Interviewer: A phenylalanine on a β-strand marks this site on serine acetyltransferase from Pseudomonadota, the target of a 91-residue minibinder.

The target sequence is: MFENLKADARQRLSTTGQNDEGVSRLLSFVSRTWLATCVYRFGRFAGDVGPKPLKLVLKVLYYPLFFITQGLTGISIQAHCRIGKGFAVNGTGGVFILAETIGENFTVGSGVTVGNVRGSKTLPVIGDNVYIEPGAKILGSVTIGNNVIIRGNSLVLTDIPDDTMAVGNPARIKKKAQAVES

The starting binder is: GLSPDERLDQAEGGGYMQEDPEEYGLSLEEKRNALARLQEIQADYEEEYARMRENGEDAEEQRQIVEMGRGSLANLAAAIERLARLEAAAQ

The predicted pose of the binder on its target:
Amino acid sequence: MFENLKADARQRLSTTGQNDEGVSRLLSFVSRTWLATCVYRFGRFAGDVGPKPLKLVLKVLYYPLFFITQGLTGISIQAHCRIGKGFAVNGTGGVFILAETIGENFTVGSGVTVGNVRGSKTLPVIGDNVYIEPGAKILGSVTIGNNVIIRGNSLVLTDIPDDTMAVGNPARIKKKAQAVES
Amino acid sequence: GLSPDERLDQAEGGGYMQEDPEEYGLSLEEKRNALARLQEIQADYEEEYARMRENGEDAEEQRQIVEMGRGSLANLAAAIERLARLEAAAQ
Repeated sequence: MFENLKADARQRLSTTGQNDEGVSRLLSFVSRTWLATCVYRFGRFAGDVGPKPLKLVLKVLYYPLFFITQGLTGISIQAHCRIGKGFAVNGTGGVFILAETIGENFTVGSGVTVGNVRGSKTLPVIGDNVYIEPGAKILGSVTIGNNVIIRGNSLVLTDIPDDTMAVGNPARIKKKAQAVES
Repeated sequence: GLSPDERLDQAEGGGYMQEDPEEYGLSLEEKRNALARLQEIQADYEEEYARMRENGEDAEEQRQIVEMGRGSLANLAAAIERLARLEAAAQ
């Protein structure tokens, strides 16, 4: 499907005589973020395979893919992370993700760091339907609830409850933009 | 650095992991400054909760913020203290 979309876009551009640089960049961006996700999923699968000889073979294939993908995209998603379905990366460059678990429908922008810090004994835990805007950092033994928005360039060092947003450096908890309730 | 268990998990986890991935740009002093500001933010949460209770407002969301914040600050303070001990032991 993904490769078919690239081919379709290229053929459409060729037949119309339009400059394909804009479409090629969009397709390259979508391809890069999708590639990083697929390589992560492959690394996760390789780690979970039961037979040790098969696991070794898969890991030998995985590590070159991981290094190449990181170099091309600037996206480093650690295979230790257990990330639920609906994972999306909406930006390249400066993305580093290390957590214990991340729920479903997780979305991150460019320049986002999720990771541990010295002195903390556990990795971050992130719930479902979390959206992390570009430049934000989630560091240490923190729990992020469900349906949370982390605003751009925020520094999250404390737990964030369900159905809220985090804003600022250091981040404070704020209510999400609400529909007017009468 | 990472504990022996954390290093082993990372090595076997299948992803590219740096030997010591913990330092993402915050020094001990920066963490202490952040803790102090977060304590002020927590005090704001507690004042708002008290105000809502006095006015008879629905304060359930604010209560959750206050309680979660108390726990988070305790955890952050403990992590900072552990880091301070690690740095003292390394000299």

Designer: All structures and binding outcomes here are computed, not measured. Each design is compared with the parent, the best binder so far.

Interviewer: Does A79→Y improve or worsen binding?

Designer: Neither; the prediction looks neutral, and the parent stays. In helix 3, alanine grazes the target's R118–S120 loop. Tyrosine meets target V117 and hydrogen-bonds to R118's backbone, but the binder shifts and loses other contacts, perhaps cancelling the gain.

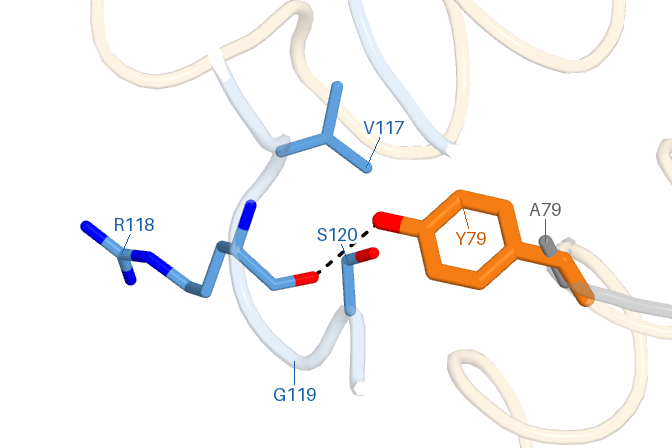
A79→Y, with the old side chain gray, the new one orange, and target V117, R118, G119 and S120 blue. Only one of the repeated predictions is pictured each time, with dashes for its possible hydrogen bonds; the description keeps to bonds found in a majority of the models.

Interviewer: Where does G13→D/R37→A stand?

Designer: Far behind the parent, as modelled, and differently docked. Alanine in helix 2 loses arginine's contact with target P170, while the loop aspartate finds no lasting partner. Either could be responsible.

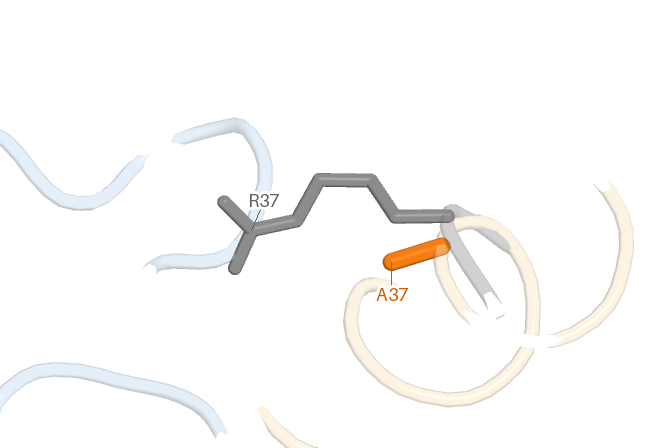
R37→A, with the old binder overlaid on the new pose and no target residue close enough to draw.

Interviewer: How would Y45→W change engagement?

Designer: It greatly weakens predicted engagement. This helix 2 tyrosine rests against target I173 and hydrogen-bonds to its backbone. Tryptophan, bulkier and lacking the hydroxyl, may not fit, though the variant cannot be placed reliably.

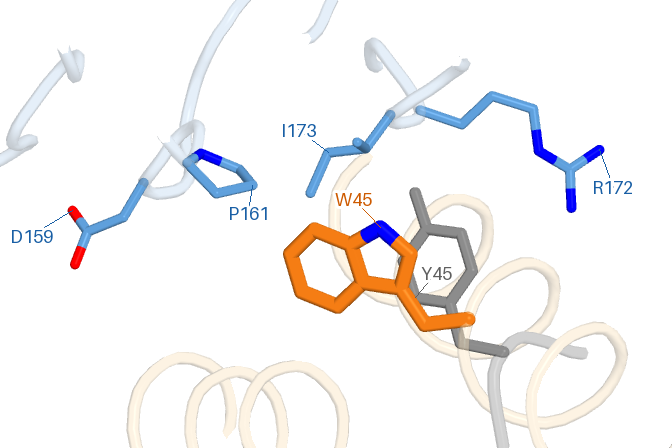
Y45→W on the parent's pose, near target R172 and I173.

Interviewer: What's the verdict on D44→H?

Designer: Unfavorable: much weaker predicted binding, with an uncertain pose. Aspartate in helix 2 forms a salt bridge with target R172, which a mostly neutral histidine probably cannot replace.

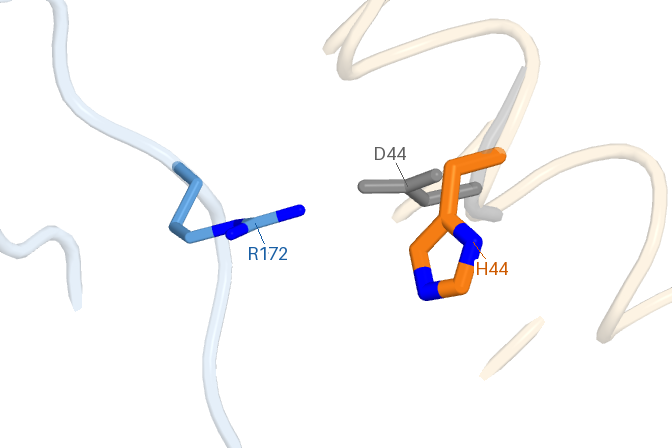
D44→H on the parent's pose, beside target R172.

Interviewer: Does L76→K help or hurt?

Designer: It hurts badly in the prediction, leaving no dependable pose. The helix 3 leucine only brushes target L157, so the cost may come from putting a charge in hydrophobic surroundings.

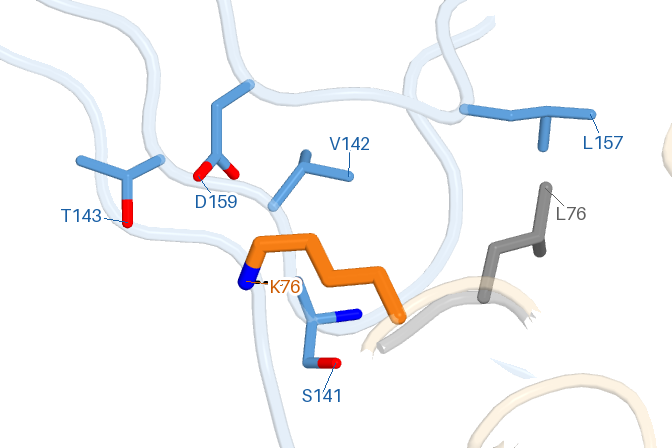
L76→K near target V142, L157 and D159.

Interviewer: Where does G69→H stand against the parent?

Designer: Ahead in predicted binding, so it is carried forward. Glycine in helix 3 has no stable contact, whereas histidine reaches target T158, plausibly filling a gap. The pose shifts, and binder M68 leaves target I160.

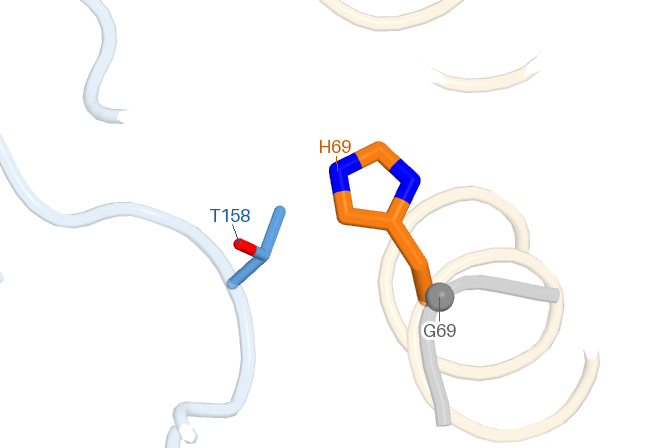
G69→H beside target T158.

Interviewer: How would M17→Y/D20→V change engagement?

Designer: It strengthens modelled engagement, and both are kept. Neither old loop residue has a steady partner. Tyrosine now lies against target H80, L98 and L123. Valine nestles among target F96, T113, G115, V117 and L139, pairing backbones with N116. Burying this largely nonpolar surface probably helps, though the credit cannot be divided.

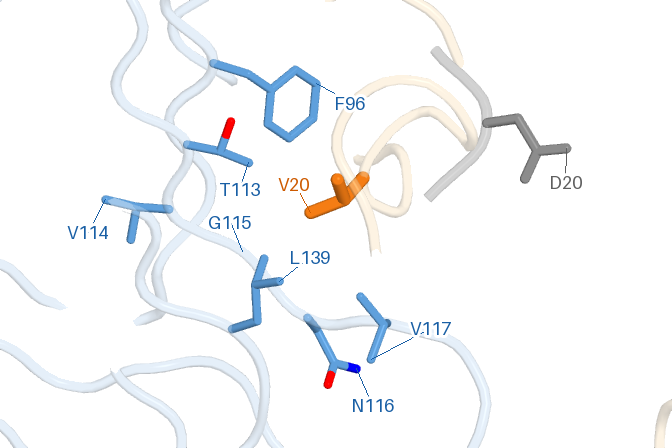
D20→V near target F96, N116 and L139, with the old binder overlaid on the new pose.

Interviewer: What's the verdict on G14→L/Y45→I?

Designer: Unfavorable: weaker predicted binding. The loop leucine reaches target Y63 and F67 but gives up glycine's backbone hydrogen bond to target Q78. Isoleucine loses tyrosine's bond to target I173. The new packing apparently cannot repay those losses.

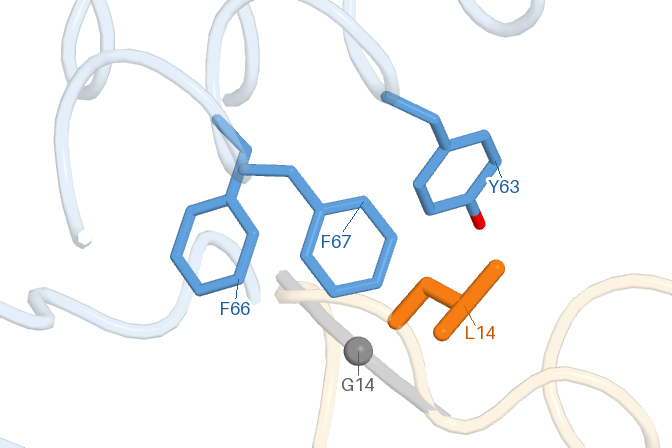
G14→L beside target Y63, F66 and F67.

Interviewer: Does Y17→F/H69→I improve or worsen binding?

Designer: It worsens predicted binding. Without its hydroxyl, the loop ring moves from target H80, L98 and L123 to F66, Q78 and F96. Isoleucine still touches target T158, so the rearranged loop is a plausible cause, though not an isolated one.

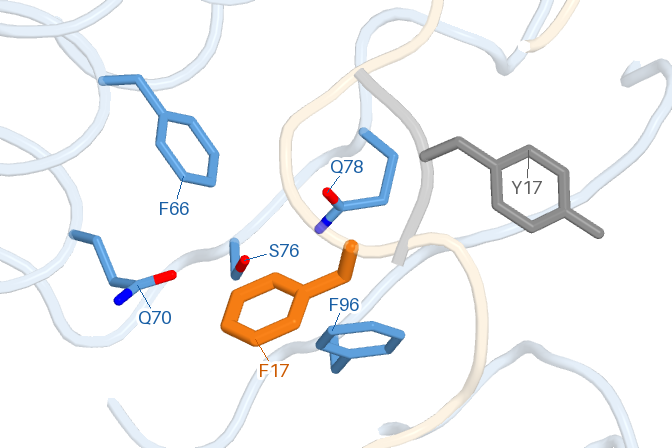
Y17→F near target F66, Q78 and F96, with the old binder overlaid on the new pose.

Interviewer: Where does V20→W/L86→D land?

Designer: Behind the parent in the prediction, with a shifted pose. Of valine's partners, tryptophan keeps only target F96, suggesting it is too bulky. Aspartate in helix 3 also loses leucine's light touch on target R118 and G119.

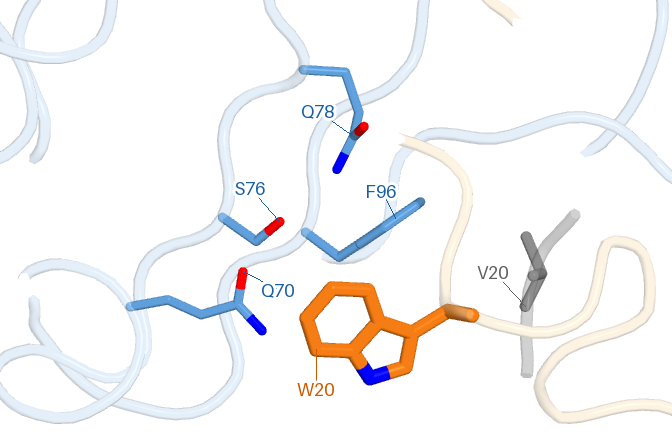
V20→W near target Q78 and F96, with the old binder overlaid on the new pose.

Interviewer: What would V20→Q/R82→Q do to engagement?

Designer: Weaken it, as computed. The polar loop glutamine retains target F96 and bonds to N116's backbone but loses valine's wider packing. In helix 3, arginine's hydrogen bond to target G119 and contact with K121 disappear. Either loss could matter.

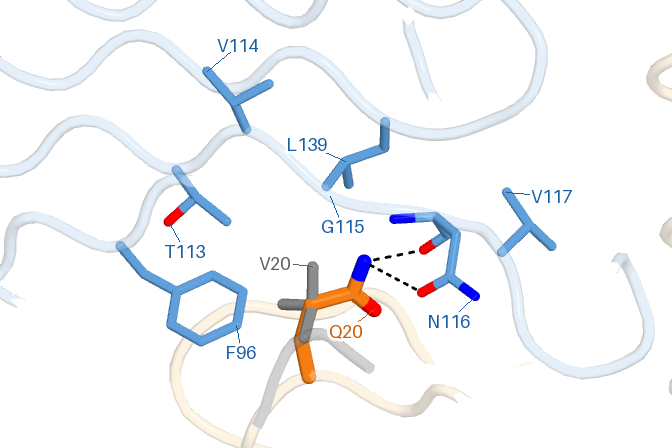
V20→Q among target F96, T113, N116 and L139.

Interviewer: And the verdict on N75→R?

Designer: Indifferent: no real predicted change, so it is not kept. Unlike asparagine, arginine reaches from helix 3 to form a salt bridge with target D159. Losses elsewhere may offset this, including binder E12's bridge to target K59.

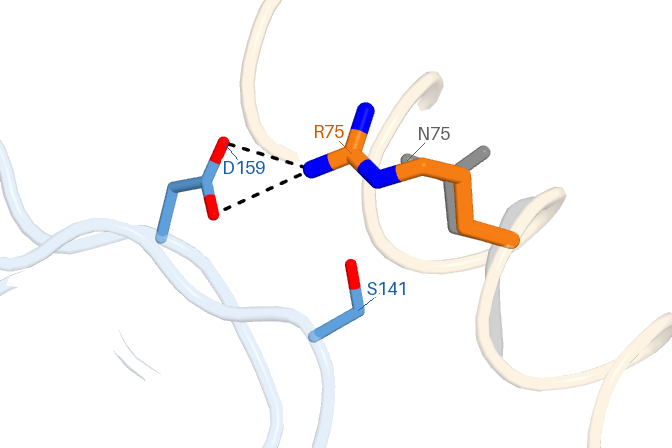
N75→R near target S141 and D159.

Interviewer: Does E12→M/K31→L help or hurt?

Designer: It helps predicted binding, and both enter the parent. In helix 1, methionine trades glutamate's polar bonds to target K59 and Y63 for packing against Y63 and F67, rings that should suit a flexible nonpolar chain. Binder P4 and D5 gain contact with target L56. In helix 2, leucine touches target V117 as lysine does. Their separate contributions are unknown.

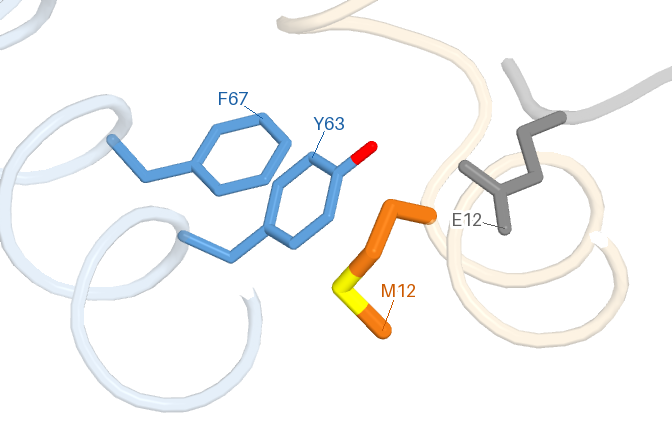
E12→M beside target Y63 and F67, with the old binder overlaid on the new pose.

Interviewer: Where does D5→F/V20→W stand?

Designer: Behind the parent, as modelled. Phenylalanine in helix 1 keeps target L56 but forfeits the salt bridge to K59, and binder P4 and L8 lose contacts. Tryptophan retains valine's partners this time, so the trouble may lie in helix 1.

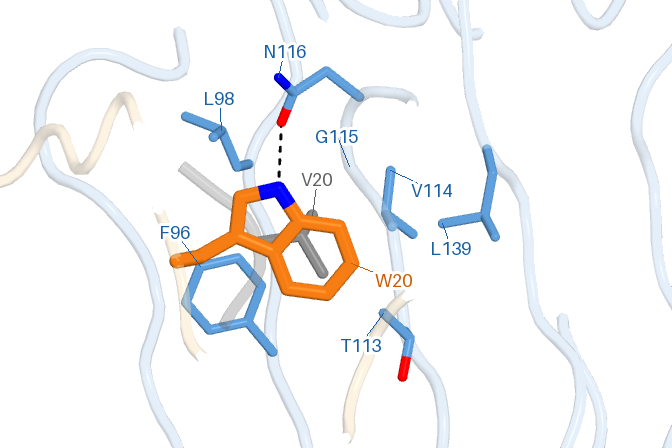
V20→W among target F96, T113, N116 and L139.

Interviewer: How would D44→V/S72→F change engagement?

Designer: It sharply weakens predicted engagement. Valine loses the bridge to target R172. In helix 3, phenylalanine adds packing with target V142 and L157 but sacrifices serine's hydrogen bond to D159's backbone. D44→H suggests the missing bridge could be enough.

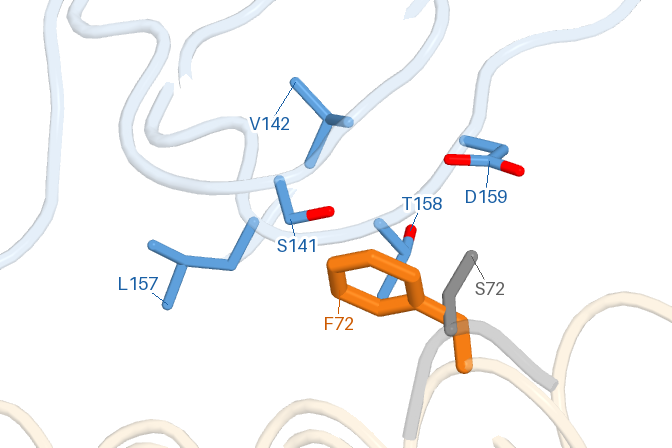
S72→F near target V142, L157, T158 and D159.

Interviewer: What's the verdict on Y16→F/V20→P?

Designer: No real change is predicted, and the parent stays. Phenylalanine loses the hydrogen bond to target R44 but preserves the loop's backbone pairing with target A79 and H80. Proline keeps target F96, T113 and G115 while releasing N116. Binder E19 bonds to that asparagine instead, perhaps compensating.

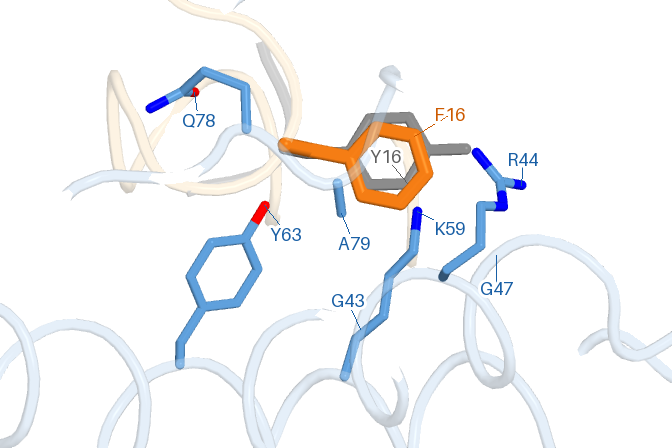
Y16→F near target R44, G47, K59 and A79.

Interviewer: Does V20→P/R37→Q improve or worsen binding?

Designer: Neither, by prediction, so the parent is unchanged. Proline again keeps most of valine's packing, and glutamine meets target P170 as arginine does, suggesting that contact needs no charge.

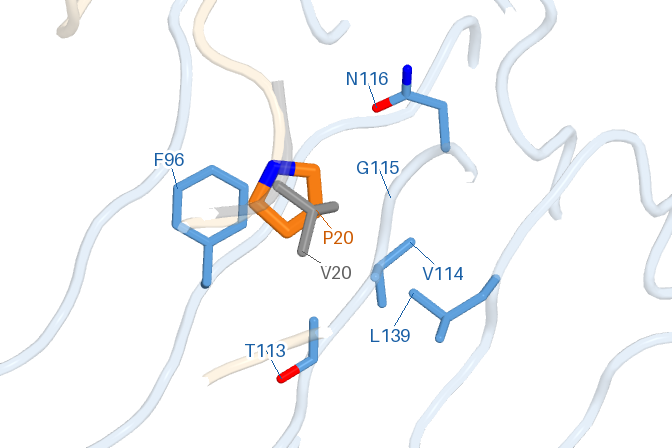
V20→P among target F96, T113, G115 and N116.

Interviewer: Where does D9→N/I41→W stand?

Designer: Behind the parent in predicted binding. Asparagine keeps the hydrogen bond to target Y63 but loses the bridge to K59, and other helix 1 contacts slip. In helix 2, tryptophan stays against target R172 and adds a bond to P170's backbone. The lost charge is a reasonable suspect, but added bulk could contribute.

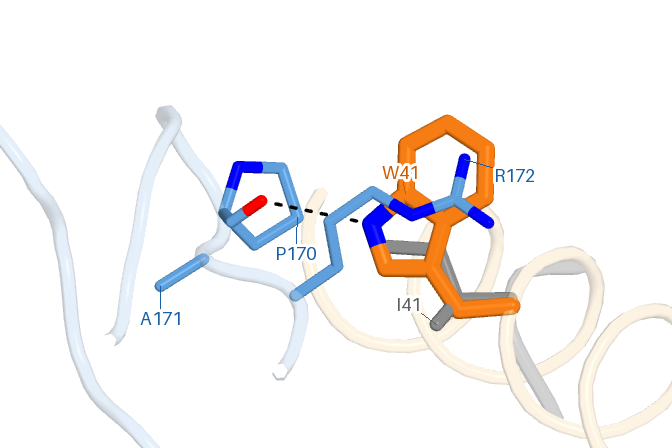
I41→W beside target P170, A171 and R172.

Interviewer: Which design is best overall?

Designer: The one carrying E12→M/M17→Y/D20→V/K31→L/G69→H. It is predicted to bind far better than the start, with a confidently modelled interface.

Its sequence is: GLSPDERLDQAMGGGYYQEVPEEYGLSLEELRNALARLQEIQADYEEEYARMRENGEDAEEQRQIVEMHRGSLANLAAAIERLARLEAAAQ

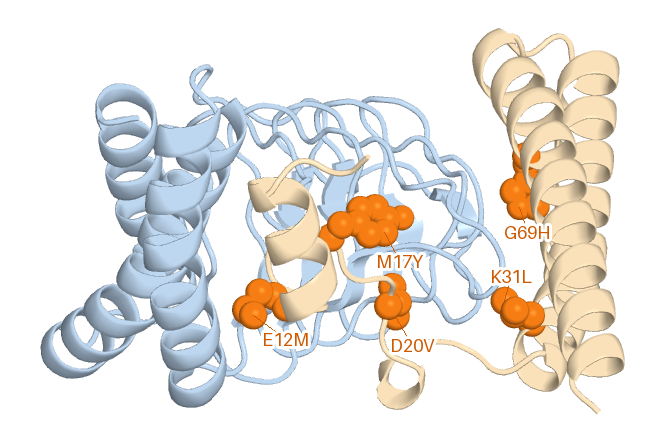
The final complex, with the target pale blue, the binder pale orange and the replaced side chains as orange spheres.

Interviewer: What does this target want from a binder?

Designer: In helix 2, the predictions favor aspartate at 44 for target R172 and tyrosine at 45 for target I173. In helix 3, they favor histidine over glycine at 69, against target T158, and leucine over lysine at 76, by target L157. Single replacements support each.

Paired replacements give less certain guidance. In the loop, they favor tyrosine at 17 near target H80, and a compact nonpolar residue, valine or proline, at 20 against target F96. In helix 1, they favor acids at 5 and 9 for target K59, and methionine at 12 against target Y63 and F67, accompanied by leucine at 31 in helix 2. Binder S72 and R82, which bond to the target's backbone, also look worth keeping.

Avoid trading the acids at 5, 9 and 44, or the hydroxyls at 45 and 72, for hydrophobic bulk. An extra contact need not improve predicted binding when others are lost to make it.